Changing a Minibinder Against a Paraburkholderia Surface-Adhesin E Family Protein

The binder covered a surface made largely of β-strands on its target, a surface-adhesin E family protein from Paraburkholderia. Hydrophobic and charged side chains mingled there, beside several loops and the start of a helix.

Target sequence: MKGIFVAAIAASTMLTCTVAHADTWGKIIDLNDSVTYVRFPAPTFSVQPIKIWSLQDFKESHLTEGNTWRSRLKLGEYDCANGQTTTKEVIFYEQNMAKGYPVQSMHVDETDAVVPGTLGEAMFKEACKV

Starting sequence of the 64-residue binder: MKTQKELEKEIEKILKRKSKKALEEFKYKKKKGLLSYGDYKELMKEFKDDKDLQIKLKQYFGLI

Predicted starting complex, target first:
Amino acid sequence: MKGIFVAAIAASTMLTCTVAHADTWGKIIDLNDSVTYVRFPAPTFSVQPIKIWSLQDFKESHLTEGNTWRSRLKLGEYDCANGQTTTKEVIFYEQNMAKGYPVQSMHVDETDAVVPGTLGEAMFKEACKV
Amino acid sequence: MKTQKELEKEIEKILKRKSKKALEEFKYKKKKGLLSYGDYKELMKEFKDDKDLQIKLKQYFGLI
């Protein structure tokens, strides 16, 4: 009885370590200097604007504001009806694949029309199935 | 889509045409690793009239 309480509580909290971390990155763009991924399982695509985490993973280190980083996460919102993208957050990570320390974050709220030839266009097409 | 290095070269080419001061400041801060979101905002404000540059800056900083 007592071990069941502990195991149940521990299992609930521990699931964040194994089951909750079953999220995976699906590759969508492959450039000479980086690979870009979207997080799976993706949020439902039925609620607008659609929010999607993307990850750009660089082959070489970059330096911004005195911080060395190799990957950056972006939280984007995609408004399929209006053809718009909004970047909400950009988080820079020390290591590849958003590993290591988050060395910097930019709290942004910039909306743009879909621009051809950009990551924003690629993400919009993925989110909006166009 | 363009790499970070390709975007840097294109940004510098435009800045060279528009403002030698802005070019040298951008190159210096890039070399020293001091480039910031604040620098992005200042460049976007200074060059409001150049949509091509603004798009490249947004791409370079990961915003689009």

All structures and binding outcomes described here were computed, and none was measured. Each trial changed the parent, meaning the best design so far, and was compared with it. Changed residues always belong to the binder.

Trial 1. The binder received glutamate in place of Lys9, in helix 1, and leucine in place of Tyr60, in helix 4. Lys9 had no lasting target contact, while the backbone of Tyr60 hydrogen-bonded to target Arg72. The design ranked about level with the parent, and neither change was kept. Glu9 stayed clear of the target and Leu60 preserved the backbone bond, suggesting that the aromatic ring was dispensable.

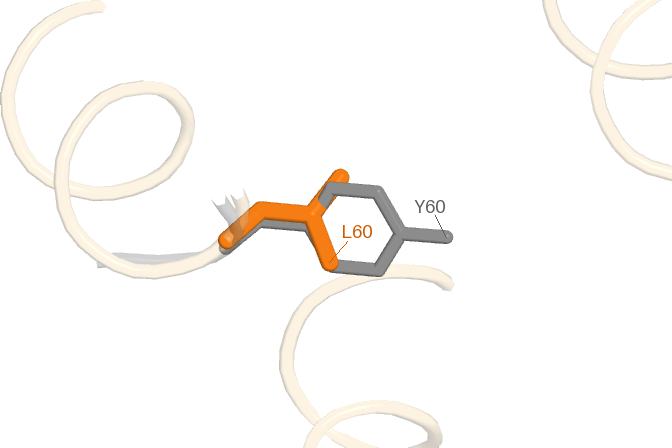
Leucine in place of Tyr60, with the old side chain gray and the new one orange; target residues, blue in these close-ups, are too distant to appear. Here and below, any dashes link polar atoms that lie close in one sampled model; the text counts only contacts that most of the models share.

Trial 2. Leucine in place of Tyr60 was now paired with isoleucine in place of Leu63, in the C-terminal loop. Besides the bond from position 60 to target Arg72, the parent had Leu63 lying against target Val108 and bonding through its backbone to target Thr87. This pair ranked higher and became the parent. Both backbone bonds survived, and Ile63 additionally reached target Met106 and Glu110. Binder Phe61 also met that methionine, although binder Tyr37 lost its hydrogen bond to the glutamate. Since Leu60 had made little difference in trial 1, a better fit of the β-branched isoleucine was the likelier explanation.

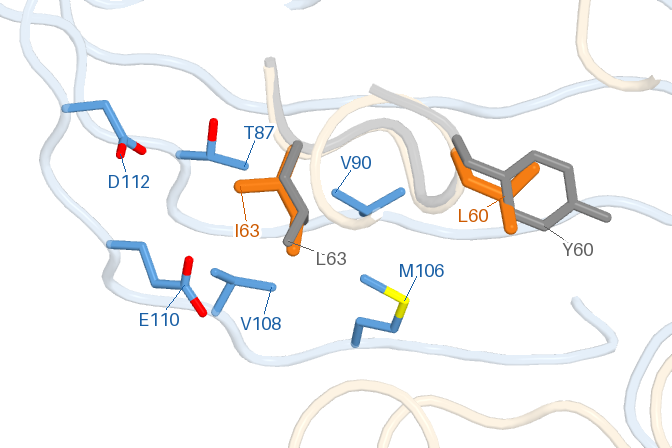
Isoleucine in place of Leu63 and leucine in place of Tyr60, with target Thr87, Met106, Val108 and Glu110.

Trial 3. Threonine was tried in place of Leu60, whose only contact was the backbone bond to target Arg72. The ranking hardly moved, and leucine stayed. Thr60 made the same bond, as might be expected of an interaction that needs no particular side chain.

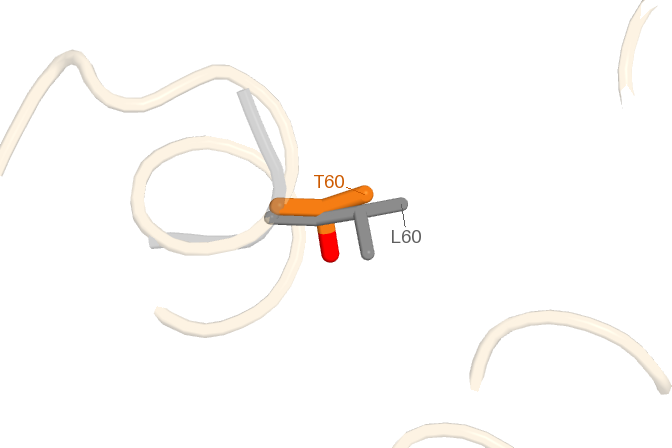
Threonine in place of Leu60, with no target residue near enough to draw.

Trial 4. Helix 1 received arginine in place of Gln4, which rested against target Phe58 and His62, hydrogen-bonded to target Arg72 and made a backbone bond to target Asp33. The result ranked alongside the parent and was set aside. Arg4 added contact with target Trp69 but traded the bond to Arg72 for a close approach of two positive charges. Gain and cost may have cancelled.

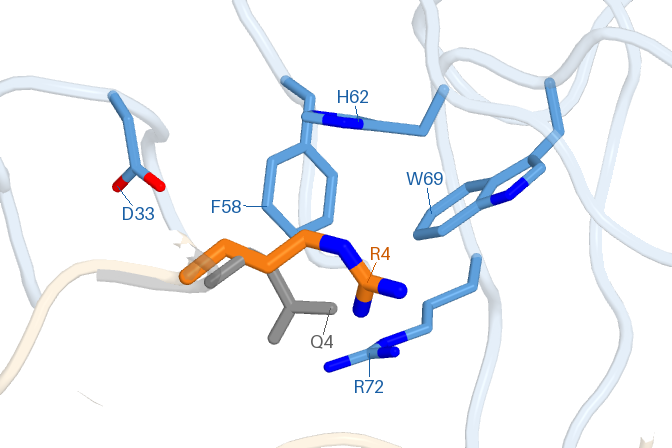
Arginine in place of Gln4, among target Asp33, Phe58, His62, Trp69 and Arg72.

Trial 5. Phenylalanine went in place of Gln59, a helix 4 residue lying against target Thr118. The design ranked far lower and was discarded. Phe59 still touched the threonine, but binder Ile55 and Ile64 both lost contact with target Val115. The rigid ring may have disturbed the seating of helix 4 and the tail against this target loop.

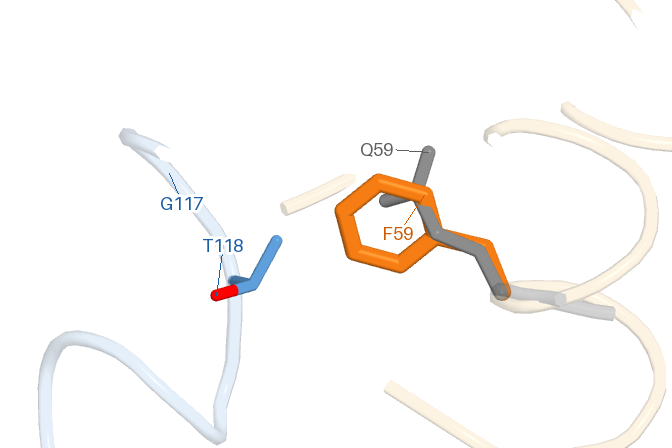
Phenylalanine in place of Gln59, beside target Gly117 and Thr118.

Trial 6. Three changes came together: glutamate in place of Ser36, isoleucine in place of Leu60 and tyrosine in place of Ile63. The loop residue Ser36 grazed target Glu65 and Gln104, Leu60 bonded to target Arg72, and Ile63 contacted target Thr87, Met106, Val108 and Glu110. The combination ranked lower and was dropped. Ile60 kept the backbone bond, but Glu36 sat near the like charge of Glu65. Tyr63 gained target Lys74 and Val90 while losing Glu110, and binder Tyr37 and Tyr40 each lost a packing contact. Repulsion or crowding could have been responsible.

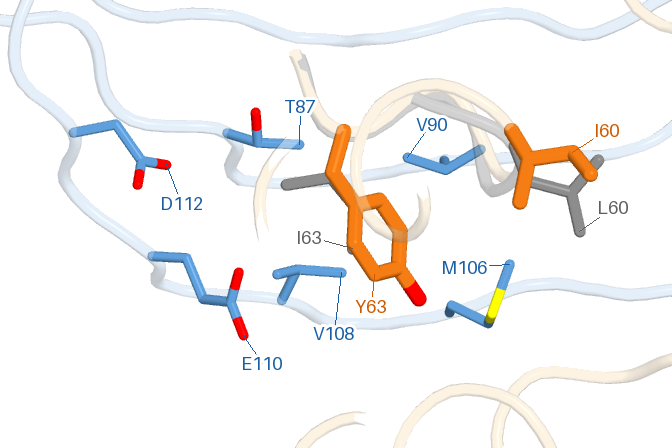
Tyrosine in place of Ile63 and isoleucine in place of Leu60, with target Thr87, Val90, Met106, Val108 and Glu110.

Trial 7. The changes were arginine in place of Lys5, in helix 1, and histidine in place of Tyr37, in helix 3. Lys5 formed a salt bridge with target Glu60; Tyr37 covered target Met106 and Val108 and made a backbone bond to target Gln104. The ranking was essentially unchanged, so the parent stood. Arg5 lost the bridge, whereas His37 reproduced the tyrosine's contacts. A smaller ring apparently sufficed.

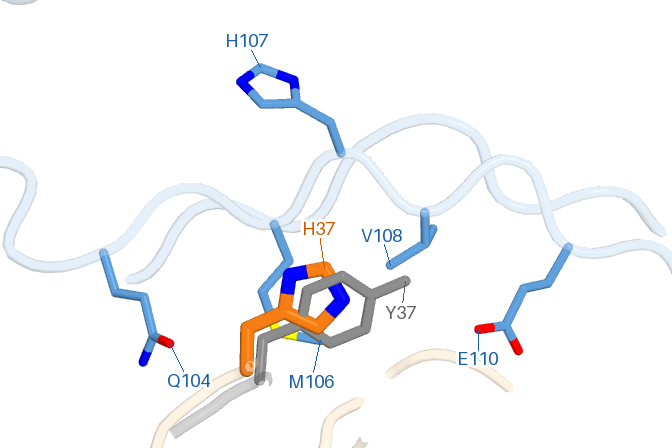
Histidine in place of Tyr37, near target Gln104, Met106 and Val108.

Trial 8. Isoleucine in place of Met1 accompanied histidine in place of Phe61. The N-terminal methionine nestled among target Ile29, Leu31, Thr118 and Leu119, and Phe61, in helix 4, leaned on target Met106. The design ranked neither higher nor lower to any clear degree and was not retained. Ile1 met the same four residues, suggesting that this greasy patch accepted either hydrophobic side chain. His61 only brushed the target, at little apparent cost.

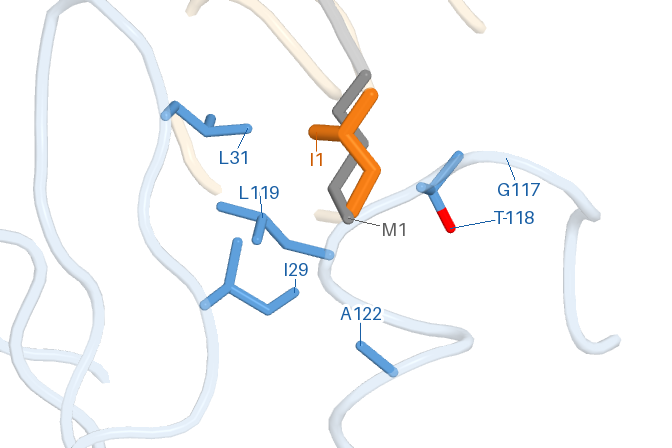
Isoleucine in place of Met1, with target Ile29, Leu31, Thr118 and Leu119.

Trial 9. Helix 2 received lysine in place of Glu24, which had no persistent target contact. The charge reversal ranked higher and was carried forward. Lys24 did not touch the target either, but binder Leu34 now settled against target Trp69, Phe92 and Gln104. The effect was presumably indirect, perhaps through the binder's shape or overall charge.

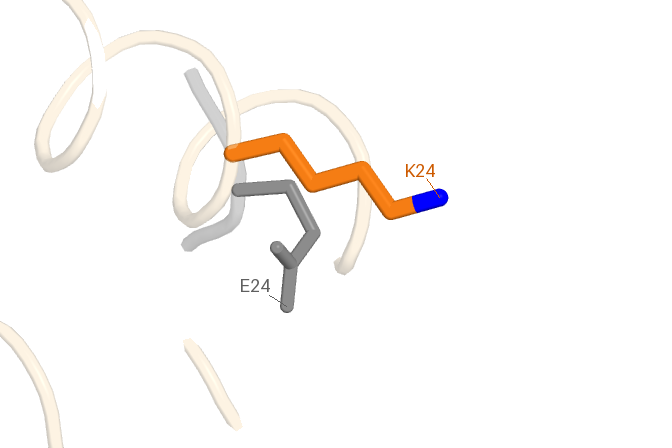
Lysine in place of Glu24, with no target residue within drawing range.

Trial 10. Glutamate in place of Lys13, in helix 1, was combined with lysine in place of Met44, in helix 3. Neither original residue engaged the target steadily. This design ranked much the same as the parent, which was retained. Glu13 made no contact, while Lys44 formed a salt bridge with target Glu110. Binder Leu34 lost its recent contacts, and binder Gly33 gained backbone bonds to target Glu65 and Gly66. These shifts may have offset one another.

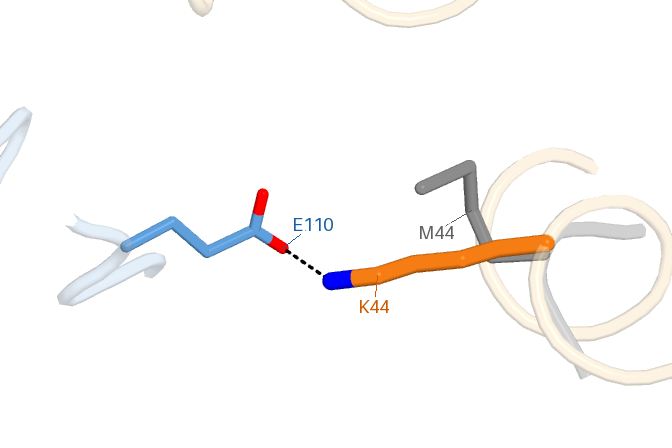
Lysine in place of Met44, beside target Glu110.

Trial 11. Glutamine was put in place of Gly62, a loop residue that only skimmed target Arg72, Lys74 and Val90. The ranking held steady, and glycine remained. Gln62 hydrogen-bonded to target Gln56, lay against it and target Arg72 and Leu119, and made a backbone bond to Lys74. Evidently there was room for a side chain, but the cost of burying a polar group may have consumed the benefit.

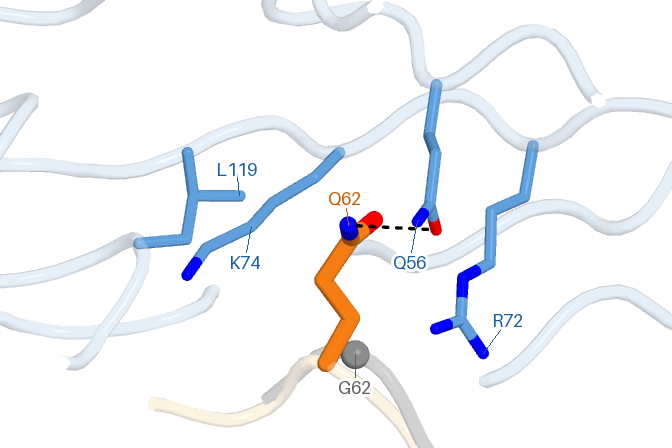
Glutamine in place of Gly62, among target Gln56, Arg72, Lys74 and Leu119.

Trial 12. This design carried arginine in place of Ser36, arginine in place of Ile55 and proline in place of Leu60. Ser36 lightly touched target Gln104; in helix 4, Ile55 rested on target Val115 and Leu60 bonded to target Arg72. It ranked below the parent and went no further. Arg36 met target Glu65, and the other two positions kept their contacts, but binder Gln4 lost its bond to Arg72. Proline may have strained the helix, or arginine may have suited the valine poorly; the trial could not separate these effects.

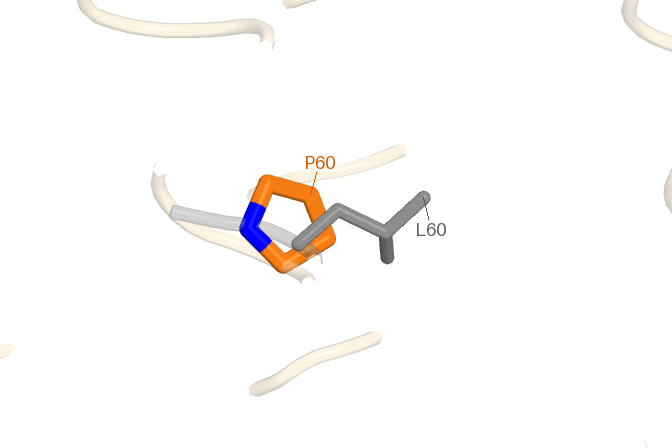
Proline in place of Leu60, with no target residue close enough to show.

Trial 13. Glutamate in place of Asp52, in helix 4, came with leucine in place of Ile63. Asp52 had no regular target partner, while Ile63 contacted target Thr87, Met106, Val108 and Glu110. The pair ranked lower and was not adopted. Glu52 stayed off the target, and Leu63 kept every contact except Glu110. Together with trial 2, this pointed to a preference for isoleucine, although neither trial changed position 63 alone.

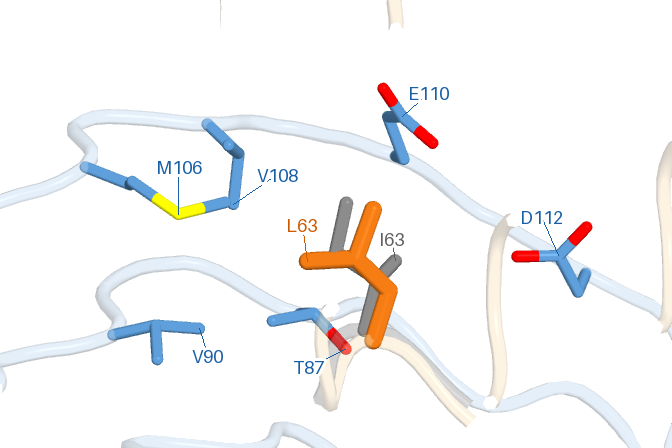
Leucine in place of Ile63, with target Thr87, Met106, Val108 and Glu110.

Trial 14. The sole change was aspartate in place of Leu60, the backbone partner of target Arg72. The design ranked far lower and was rejected. No reliable bound arrangement emerged, so its contacts could not be read. Because tyrosine and even polar threonine had been tolerated, the negative charge was a plausible cause, perhaps by upsetting the binder's own packing around helix 4.

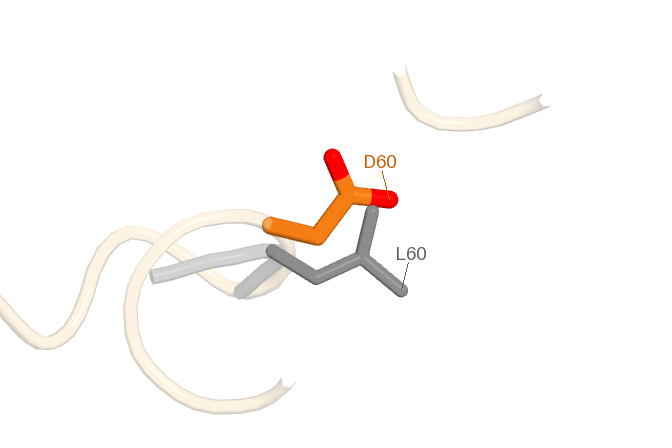
Aspartate in place of Leu60, with no target residue drawn.

Trial 15. Helix 4 received lysine in place of Ile55, asparagine in place of Gln59 and tyrosine in place of Phe61. The original residues lay against target Val115, Thr118 and Met106, respectively. A lower ranking left the parent in place. Tyr61 held its contact, but Lys55 left the valine and the shorter Asn59 scarcely reached the threonine. As in trial 5, a looser hold on that target loop may have mattered.

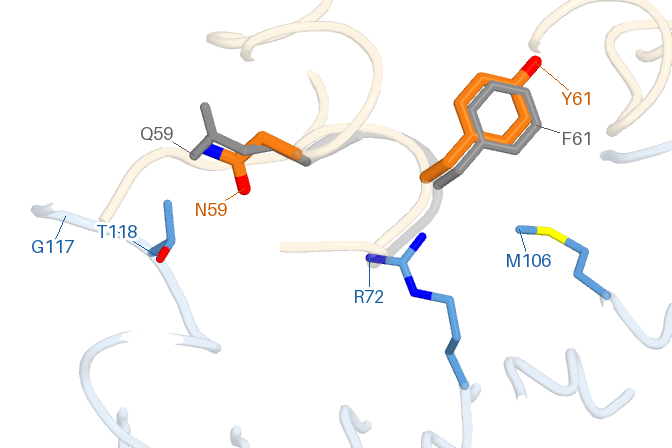
Tyrosine in place of Phe61 and asparagine in place of Gln59, with target Arg72, Met106, Gly117 and Thr118.

Trial 16. The changes were glutamate in place of Lys31, in helix 2, lysine in place of Met44 and glutamate in place of Asp52. Lys31 made glancing contact with target Thr64, and the other two had no stable partners on the target. The design ranked higher, and all three changes were kept. Neither new glutamate held a target contact, while Lys44 again bridged to target Glu110. Binder Leu34 and Gly33 shifted as in trial 10, where the same bridge had brought no net gain, so the contacts did not explain the improvement or single out one change.

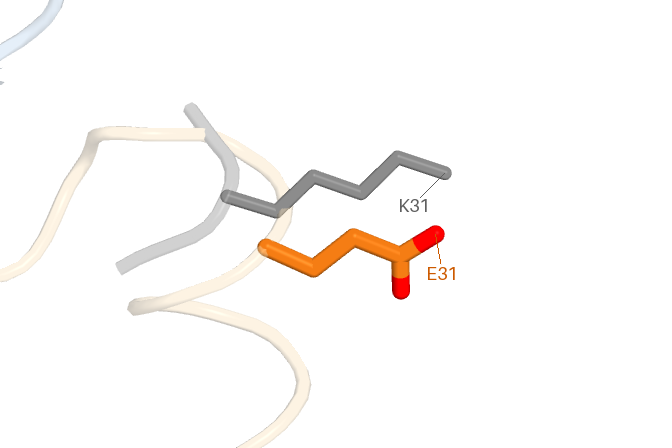
Glutamate in place of Lys31, with no target residue near enough to appear.

The design from trial 16 was the best overall. It ranked far higher than the start, had a confidently predicted interface, and carried Lys24, Glu31, Lys44, Glu52, Leu60 and Ile63.

Final binder sequence: MKTQKELEKEIEKILKRKSKKALKEFKYKKEKGLLSYGDYKELKKEFKDDKELQIKLKQLFGII

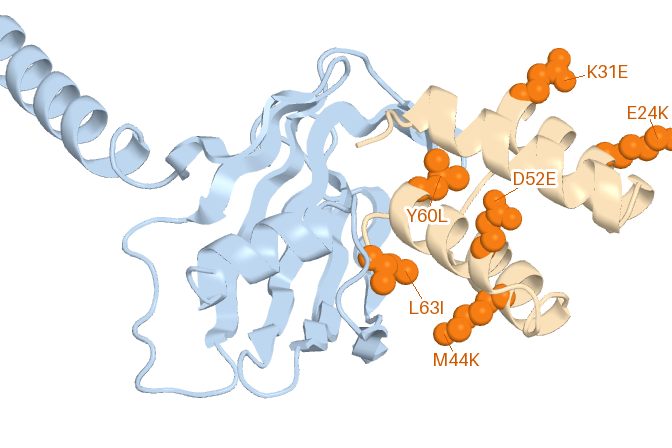
The whole final complex, with the target pale blue, the binder pale orange and side chains that differ from the start as orange spheres.

The predictions favored a binder that covered the target's hydrophobic patches with well-fitting side chains. Target Met106 and Val108 took isoleucine at binder position 63 and a ring, tyrosine or histidine, at 37, with Phe61 alongside. Target Val115 and Thr118 were best served by binder Ile55, Gln59 and Ile64, while the patch around target Ile29 and Leu31 accepted methionine or isoleucine at position 1.

Polar contacts completed the modelled interface. Binder Gln4 bonded to target Asp33 and Arg72, and binder Lys44 and Lys58 paired with the acidic area formed by target Glu110 and Asp112. Backbone bonds from binder positions 33, 60, 63 and 64 added anchorage. Lysine at 24 was favored without touching the target.

The predictions weighed most clearly against phenylalanine at binder position 59 and aspartate at 60. Positive charges at 55, proline at 60, glutamate at 36 and tyrosine or leucine at 63 were more tentative things to avoid, since each was tested alongside other changes.